# A minibinder for a bacterial inorganic diphosphatase

The target is a bacterial inorganic diphosphatase, an enzyme that splits pyrophosphate into phosphate.

Target sequence: MADLTTLPHHLDSARQSCRAIVETPRGRRSKFDYDPESGLFELGGLLAEGMAFPLDFGFVPSTLGEDGDPLDVLVLTDEPTFVGCLLTVRLLGVMEAEQTEDGRTARNDRLLAVAESSYLYEKISHVDQLPGAVVEQLQQFFVNYNAAKGKQFEVLAVRGPGRAAELVRQGSEALRRKQAGH

Starting binder, 91 residues: SEERKKLLEKLSKKYPKEYEELKEKVTKGGKELLERSPGQKTFGESQIVDVDEGERELMRRGMPATDATELVEVYTEEFAEELDKEVAAAQ

Structure prediction before any mutation:
Amino acid sequence: MADLTTLPHHLDSARQSCRAIVETPRGRRSKFDYDPESGLFELGGLLAEGMAFPLDFGFVPSTLGEDGDPLDVLVLTDEPTFVGCLLTVRLLGVMEAEQTEDGRTARNDRLLAVAESSYLYEKISHVDQLPGAVVEQLQQFFVNYNAAKGKQFEVLAVRGPGRAAELVRQGSEALRRKQAGH
Amino acid sequence: SEERKKLLEKLSKKYPKEYEELKEKVTKGGKELLERSPGQKTFGESQIVDVDEGERELMRRGMPATDATELVEVYTEEFAEELDKEVAAAQ
């Protein structure tokens, strides 16, 4: 059984593109999380009434974040995909953030991307091209989402696609160092 | 890397002034990084220059976002890779 977290990320600096795997599609109230042990997407919880994921939410394979999981990505799509969908995305930027739980703080960044095949977003290549209100609402979603779970989520900065690509590369290097003997 | 070098050649012809300005900033950043980090063998782009500010500055000057991100990110990544090779060859 193939572990989806080990798939190549296919980062391409010239195109600012990489691969992503959707865990929770846009519009879902149910949060799904990939479980490498079982090879299934596990129902990890439900959002509060009235809340729904604003974009497809998943991860970039073959990366390691500070929280021990692959890097998270939000994907703009013409329509929601499905749980376990593998796709190529173009990076738009990153919400650099921290999450605090039980007095412990760790980086918990959210990459922002568009589906490479998108017609609706084909001319979007930088987070600054999105309406500011849309980006602000994405930030507020994660603040509210974490607050409902008793966690603090703080956005430190919203950066462009160059920084996003750098974080993918750093996450890939971090994973390789961990696997090679730490 | 041939794809990246061809892209940079195209961008240098389209944006010659901006390309030379970036080259100067990256070259200076690389020299300063080597001086303050003797023994370091691999280098990241953000250690060399502020990639995010570079992209946004070019966009503020009217460069299309795609061109700005390609110019800054691809040039700096290529420079970092060449810097890694030069350090490795010196050992």
């Amino acid at each position: 059984m193939a572990d989806l977290t080990t798939l190549p990320h296919h980062l391409d600096s010239a195109r600012q593109s990489c691969r992503a795997i959707v865990e929770t599609p846009r519009g879902r109230r149910s949060k799904f999380d990939y479980d490498p042990e079982s090879g299934l997407f596990e129902l990890g919880g439900l959002l509060a009434e009235g809340m729904a994921f604003p974009l497809d939410f998943g991860f970039v394979p073959s990366t390691l974040g500070e929280d021990g999981d692959p890097l998270d990505v939000l994907v703009l799509t013409d329509e929601p995909t499905f749980v376990g969908c593998l796709l190529t995305v173009r990076l738009l930027g990153v919400m650099e953030a921290e999450q605090t739980e039980d007095g412990r703080t760790a980086r918990n960044d959210r990459l922002l991307a568009v589906a490479e095949s998108s017609y609706l977003y084909e001319k979007i290549s930088h987070v600054d091209q999105l309406p500011g209100a849309v980006v602000e609402q994405l930030q507020q979603f994660f603040v509210n989402y974490n607050a409902a779970k008793g966690k603090q989520f703080e956005v430190l900065a919203v950066r462009g696609p160059g920084r996003a690509a750098e974080l993918v590369r750093q996450g890939s290097e971090a994973l390789r160092r961990k696997q090679a003997g730490h | 890397s041939e794809e990246r070098k061809k892209l940079l050649e195209k961008l240098s012809k389209k944006y010659p002034k901006e390309y030379e300005e970036l080259k100067e900033k990256v070259t200076k950043g690389g020299k300063e990084l080597l001086e303050r980090s003797p023994g370091q063998k691999t280098f990241g782009e953000s250690q060399i220059v502020d990639v995010d500010e570079g992209e946004r500055e070019l966009m503020r000057r009217g460069m299309p976002a795609t061109d700005a991100t390609e110019l800054v990110e691809v040039y700096t990544e290529e420079f970092a890779e060449e810097l890694d090779k030069e350090v490795a060859a010196a050992q």

The site centres on a target helix bearing Pro161, Gly162, Ala165, Glu166, Arg169 and Gln170. Around it lie a strand with Val158 and Arg159, the stretch from Ser125 to Gln129, and the stretch from Asp12 to Gln16.

All structures and binding effects here are computed, not measured. Each round is compared with the reference, the best design so far.

## Round 1: Glu55Tyr + Ala65Tyr

Binder Glu55, in helix 3, hydrogen-bonds to the backbone of target Gly162, while Ala65, in helix 4, grazes target Ser125, His126 and Gln129. With both tyrosines in place, predicted binding is far weaker than for the reference. No reliable complex emerges, so contacts cannot show which change is responsible.

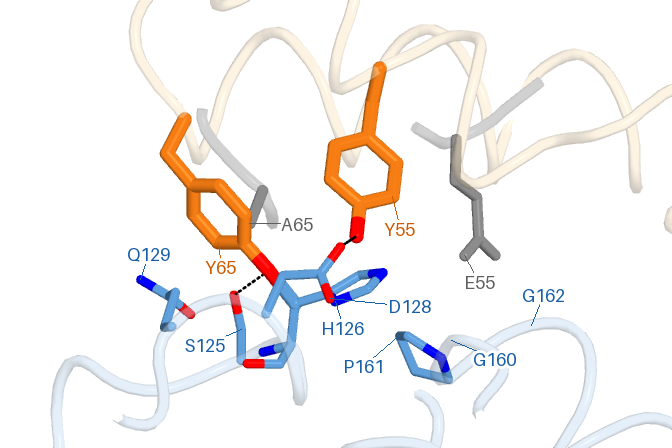
Glu55Tyr + Ala65Tyr near target His126 and Gly162, with old side chains gray, new ones orange and target residues blue. Only one of the repeated predictions is pictured each time, with dashes for its possible hydrogen bonds; the description keeps to bonds found in a majority of the models.

## Round 2: Ala65Asn + Glu70Tyr

Binder Ala65 now changes together with Glu70, a helix 4 residue that brushes target Ala14. Due to this pair, the modelled interaction is severely undermined. The binder's placement is uncertain. Both pairs so far enlarge Ala65, which may have little room, but neither isolates it.

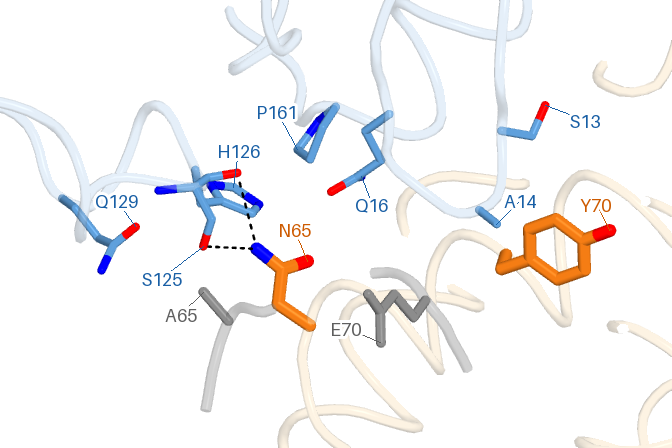
Ala65Asn + Glu70Tyr near target Ala14, Ser125 and His126.

## Round 3: Glu73Tyr

Binder Glu73, in helix 4, rests on target Gly162 and forms a salt bridge with Arg169. Carrying Glu73Tyr, the binder forms a predicted interaction far stronger than that of the reference, and the change is kept.

The tyrosine lies against target Ser13, Gly162, Ala165 and Glu166, and hydrogen-bonds to the Glu166 backbone. Covering this patch of mostly small residues probably outweighs the salt bridges to target Arg169 lost by binder positions 73 and 77.

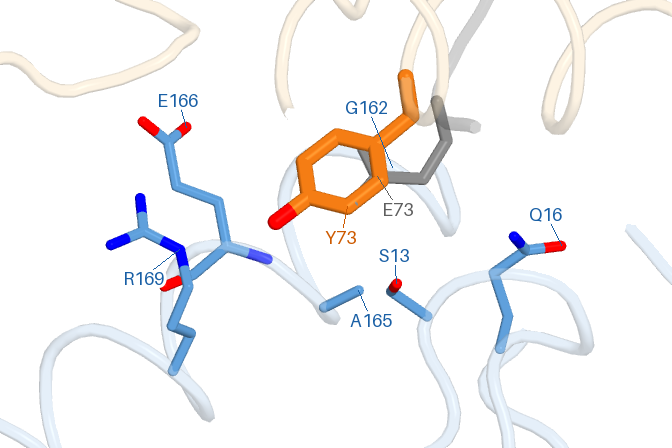
Glu73Tyr with target Ser13, Gly162, Ala165 and Glu166.

## Round 4: Thr66Ser

Binder Thr66, in helix 4, hydrogen-bonds to target Ser125. Bearing Thr66Ser, the binder is expected to bind with about the same strength, and the reference stands. A hydrogen bond to Ser125 persists, now involving backbone, suggesting that threonine's methyl group adds little.

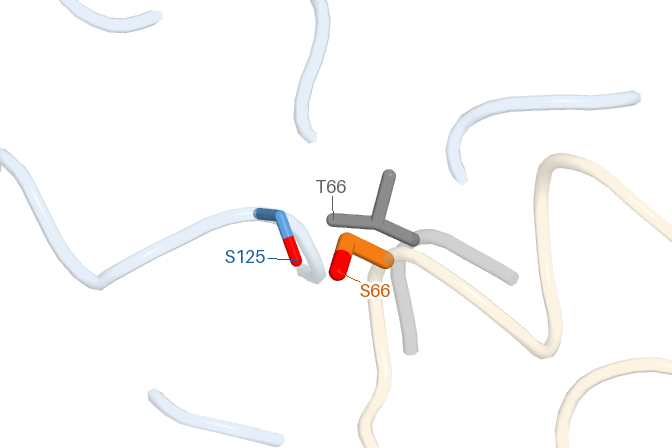
Thr66Ser beside target Ser125.

## Round 5: Gly44Trp

Gly44, in a binder loop, only skims target Glu166, Arg169 and Gln170. With Gly44Trp in place, computed binding is stronger, and this variant becomes the reference. The indole settles against all three residues, plausibly covering the hydrocarbon portions of their long polar side chains.

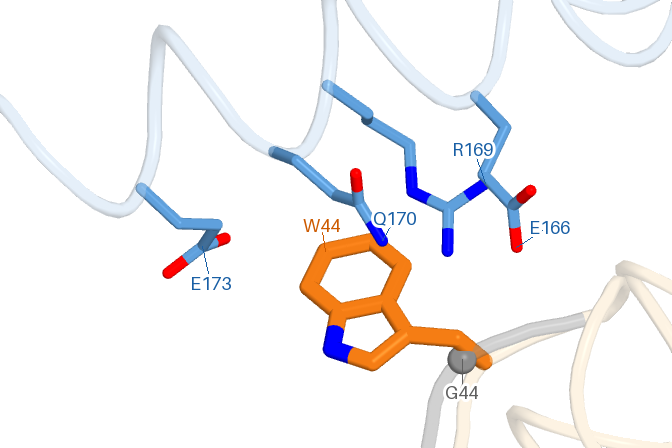
Gly44Trp with target Glu166, Arg169, Gln170 and Glu173.

## Round 6: Asp52Trp

Binder Asp52, in helix 3, lies against target Arg159 in a salt bridge and hydrogen-bonds to the Gly160 backbone. Due to Asp52Trp, the predicted interaction is badly undermined. No dependable arrangement is found, perhaps because a bulky neutral ring cannot replace the carboxylate's bonds.

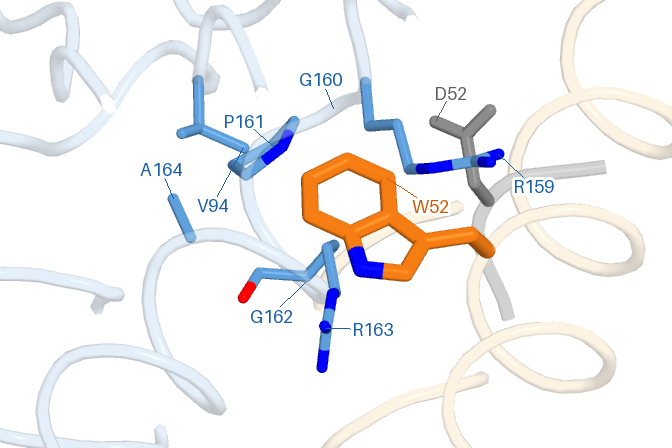
Asp52Trp laid onto the reference pose, near target Arg159 and Gly160.

## Round 7: Tyr73Ser

Binder Tyr73 covers target Ser13, Gly162, Ala165 and Glu166, and in this reference hydrogen-bonds to Arg169. Carrying Tyr73Ser, the binder forms a far weaker modelled interaction. Serine bonds to the target's Ser13 backbone and touches Gln16, but seems too small to cover the helix as well.

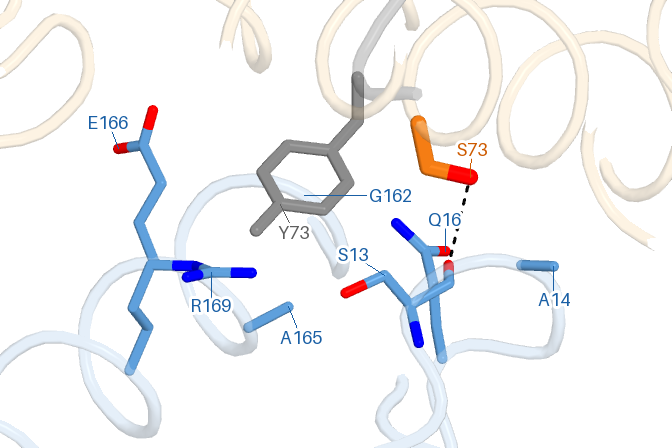
Tyr73Ser with target Ser13, Gln16, Gly162 and Glu166.

## Round 8: Asp52Leu + Arg56Met

Binder Asp52 pairs with target Arg159. One turn along, binder Arg56 pairs with target Asp128 and hydrogen-bonds to the Val158 backbone. Bearing both substitutions, the binder is predicted to bind far less strongly. The complex cannot be modelled with confidence. Removing the complementary charges is a likely cause, though the two effects cannot be separated.

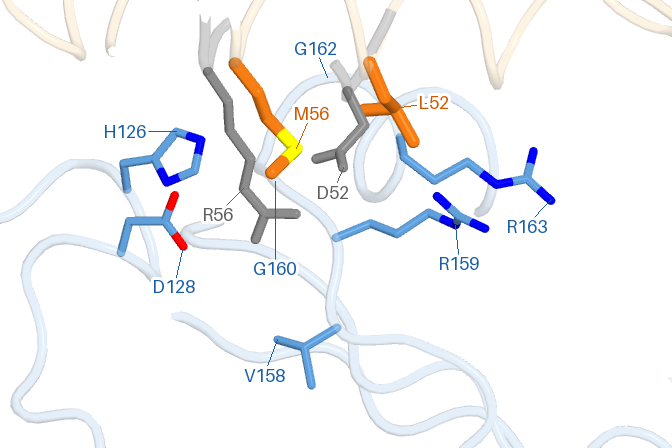
Asp52Leu + Arg56Met laid onto the reference pose, near target Asp128 and Arg159.

## Round 9: Ser46Asp

Binder loop residue Ser46 holds target Glu166 through backbone and side-chain hydrogen bonds. With Ser46Asp in place, predicted binding is weaker than for the reference. Aspartate finds no lasting partner, and binder Trp44 and Glu45 also lose contacts with Glu166. Repulsion between carboxylates probably displaces the loop.

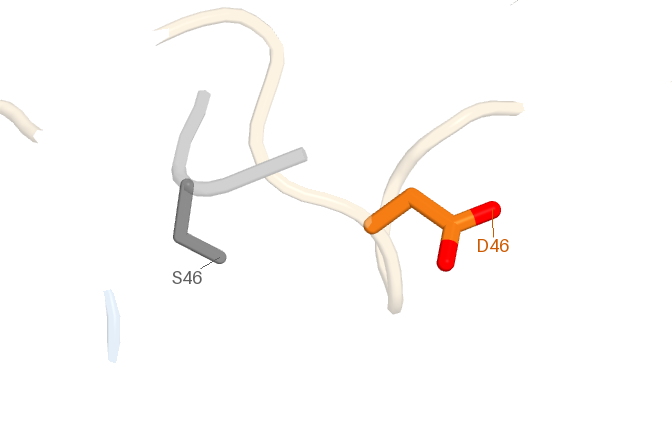
Ser46Asp, with the old binder laid onto the new pose and no target residue close enough to draw.

## Round 10: Arg56Lys

Binder Arg56 links target Asp128 and the Val158 backbone. Due to Arg56Lys, the computed interaction is sharply undermined. Lysine keeps the backbone bond but loses Asp128. Positive charge alone appears insufficient, as arginine's longer, forked side chain can reach both partners.

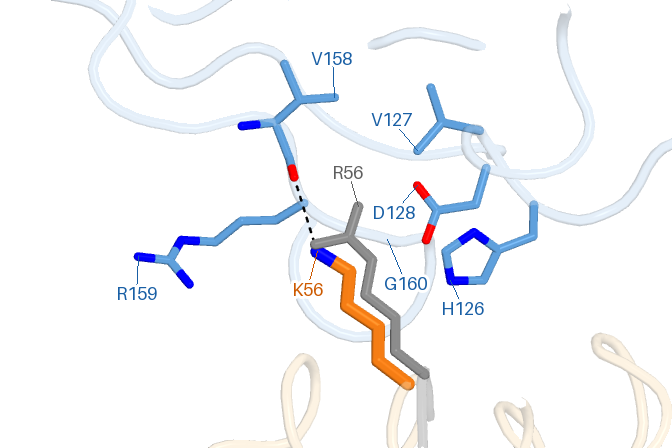
Arg56Lys with target His126, Asp128 and Val158.

## Round 11: Glu45Pro + Glu70Gln

Binder loop residue Glu45 pairs with target Arg169 and makes a backbone hydrogen bond with Glu166, close to that residue's like charge. Binder Glu70 lightly touches target Ala14 and Gln16. Carrying both changes, the binder forms a stronger predicted interaction and becomes the reference.

Proline rests on target Glu166, and glutamine hydrogen-bonds to the target's Ala14 backbone. Reduced repulsion, a stiffer loop or the new bond could each contribute, and neither change is tested alone.

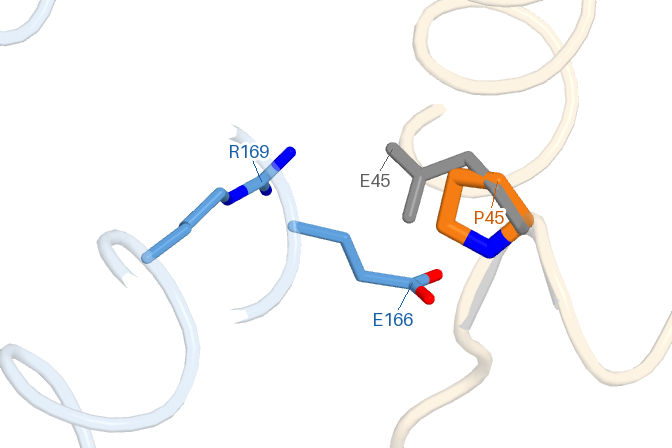
Glu45Pro beside target Glu166 and Arg169.

## Round 12: Tyr73Ile

Binder Tyr73 still spans target Ser13, Gly162, Ala165 and Glu166. Bearing Tyr73Ile, the binder has essentially unchanged predicted affinity, and tyrosine stays. Isoleucine fits against target Ser13, Pro161 and Gly162, suggesting that nonpolar coverage matters more than aromaticity.

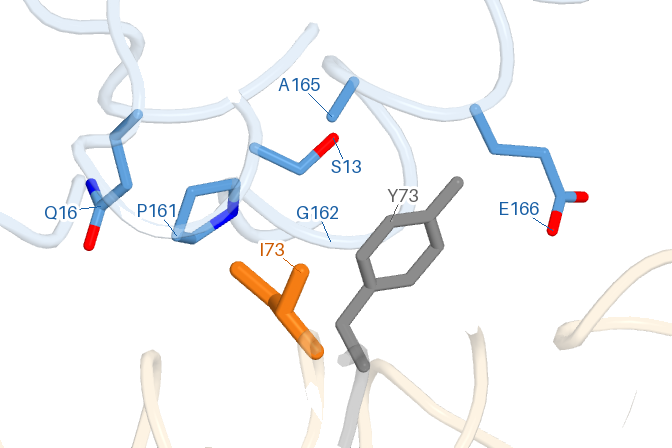
Tyr73Ile with target Ser13, Pro161 and Gly162.

## Round 13: Met59His

Binder Met59, in helix 3, leans on target His126. With Met59His in place, modelled binding is weaker than for the reference. The new histidine makes no stable contact, and binder Val51 loses touch with target Gly162. Flexible methionine probably follows this surface better than a rigid polar ring.

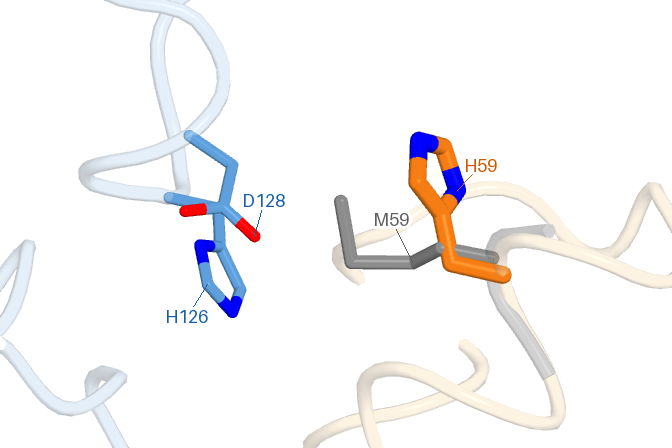
Met59His near target His126 and Asp128.

## Round 14: Tyr73Trp

Binder Tyr73 bridges target Ser13 and the central helix. Due to Tyr73Trp, the predicted interaction is undermined. Tryptophan retains target Gly162, Ala165 and Glu166 but loses Ser13, while binder Val51 leaves Gly162. The larger ring may fit this space less well.

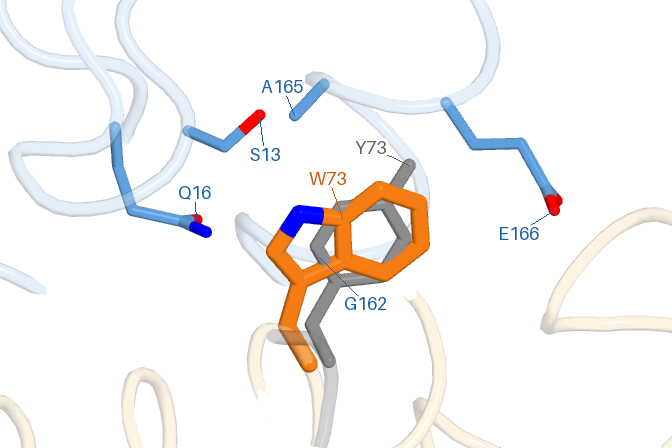
Tyr73Trp with target Ser13, Gly162, Ala165 and Glu166.

## Round 15: Arg4Ala

Binder Arg4, in helix 1, scarcely reaches target Ser13. Carrying Arg4Ala, the binder forms a computed interaction that roughly matches that of the reference, which is retained. Alanine has no persistent contact, consistent with a peripheral position.

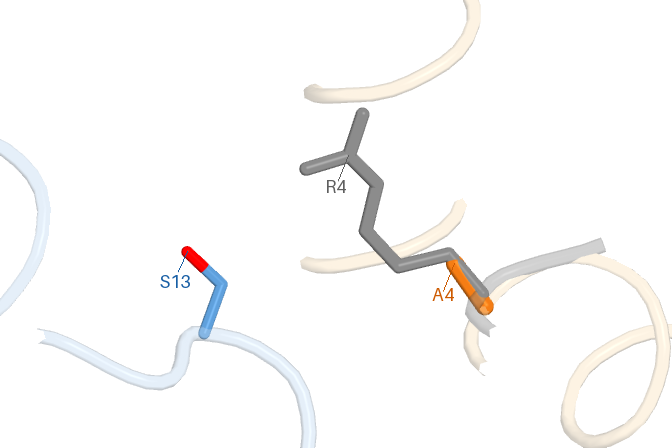
Arg4Ala near target Ser13.

## Round 16: Pro45Arg

Binder Pro45 sits against target Glu166. Bearing Pro45Arg, the binder is expected to bind much less strongly. The arginine lies near target Arg169, so like-charge repulsion probably compounds the loss of proline's packing.

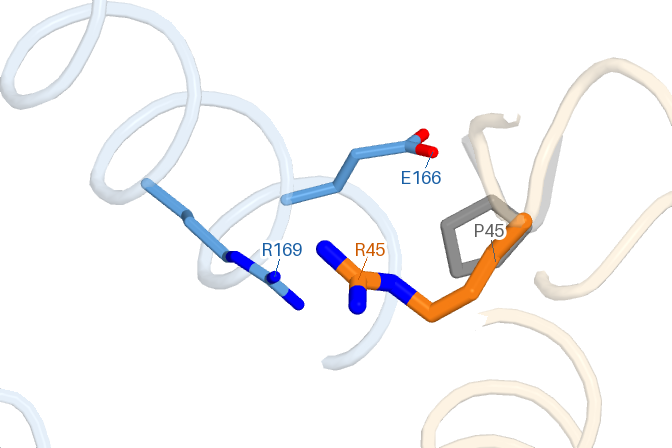
Pro45Arg beside target Glu166 and Arg169.

## What the target asks of a binder

The best design of the series carries Gly44Trp + Glu45Pro + Glu70Gln + Glu73Tyr. Its interface is confidently modelled, and its predicted binding is far stronger than that of the starting binder.

Final sequence: SEERKKLLEKLSKKYPKEYEELKEKVTKGGKELLERSPGQKTFWPSQIVDVDEGERELMRRGMPATDATQLVYVYTEEFAEELDKEVAAAQ

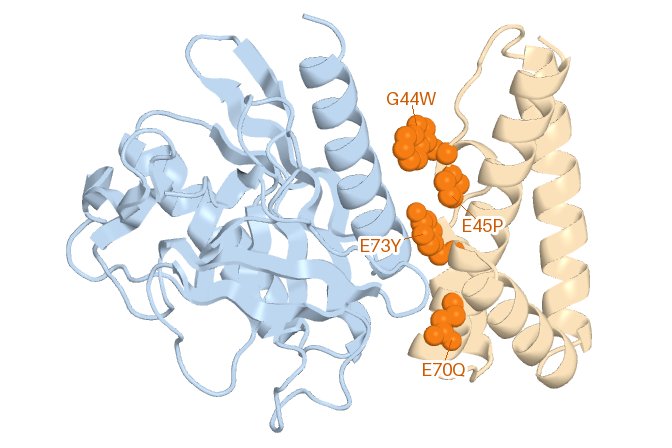
The final complex, with the target pale blue, the binder pale orange and side chains that differ from the start as orange spheres.

The predictions favor a binder that engages the target in three regions. On binder helix 3, they favor Asp52 and Arg56, each pairing with an opposite target charge while bonding to backbone, and flexible Met59 against target His126. On helix 4, they favor tyrosine or isoleucine at position 73, packed against both target Ser13 and Gly162. In the loop, they favor broad Trp44 along the target helix, neutral Ser46 bonded to target Glu166, and Pro45, whose advantage over glutamate is seen only together with Gln70.

They disfavor arginine at binder position 45, aspartate at 46, tryptophan at 52, lysine at 56, histidine at 59, and glutamate, serine or tryptophan at 73. They also argue against making positions 52 and 56 both nonpolar, and against the tested pairs that enlarge Ala65. Binder positions 4 and 66 tolerate the smaller side chains tried.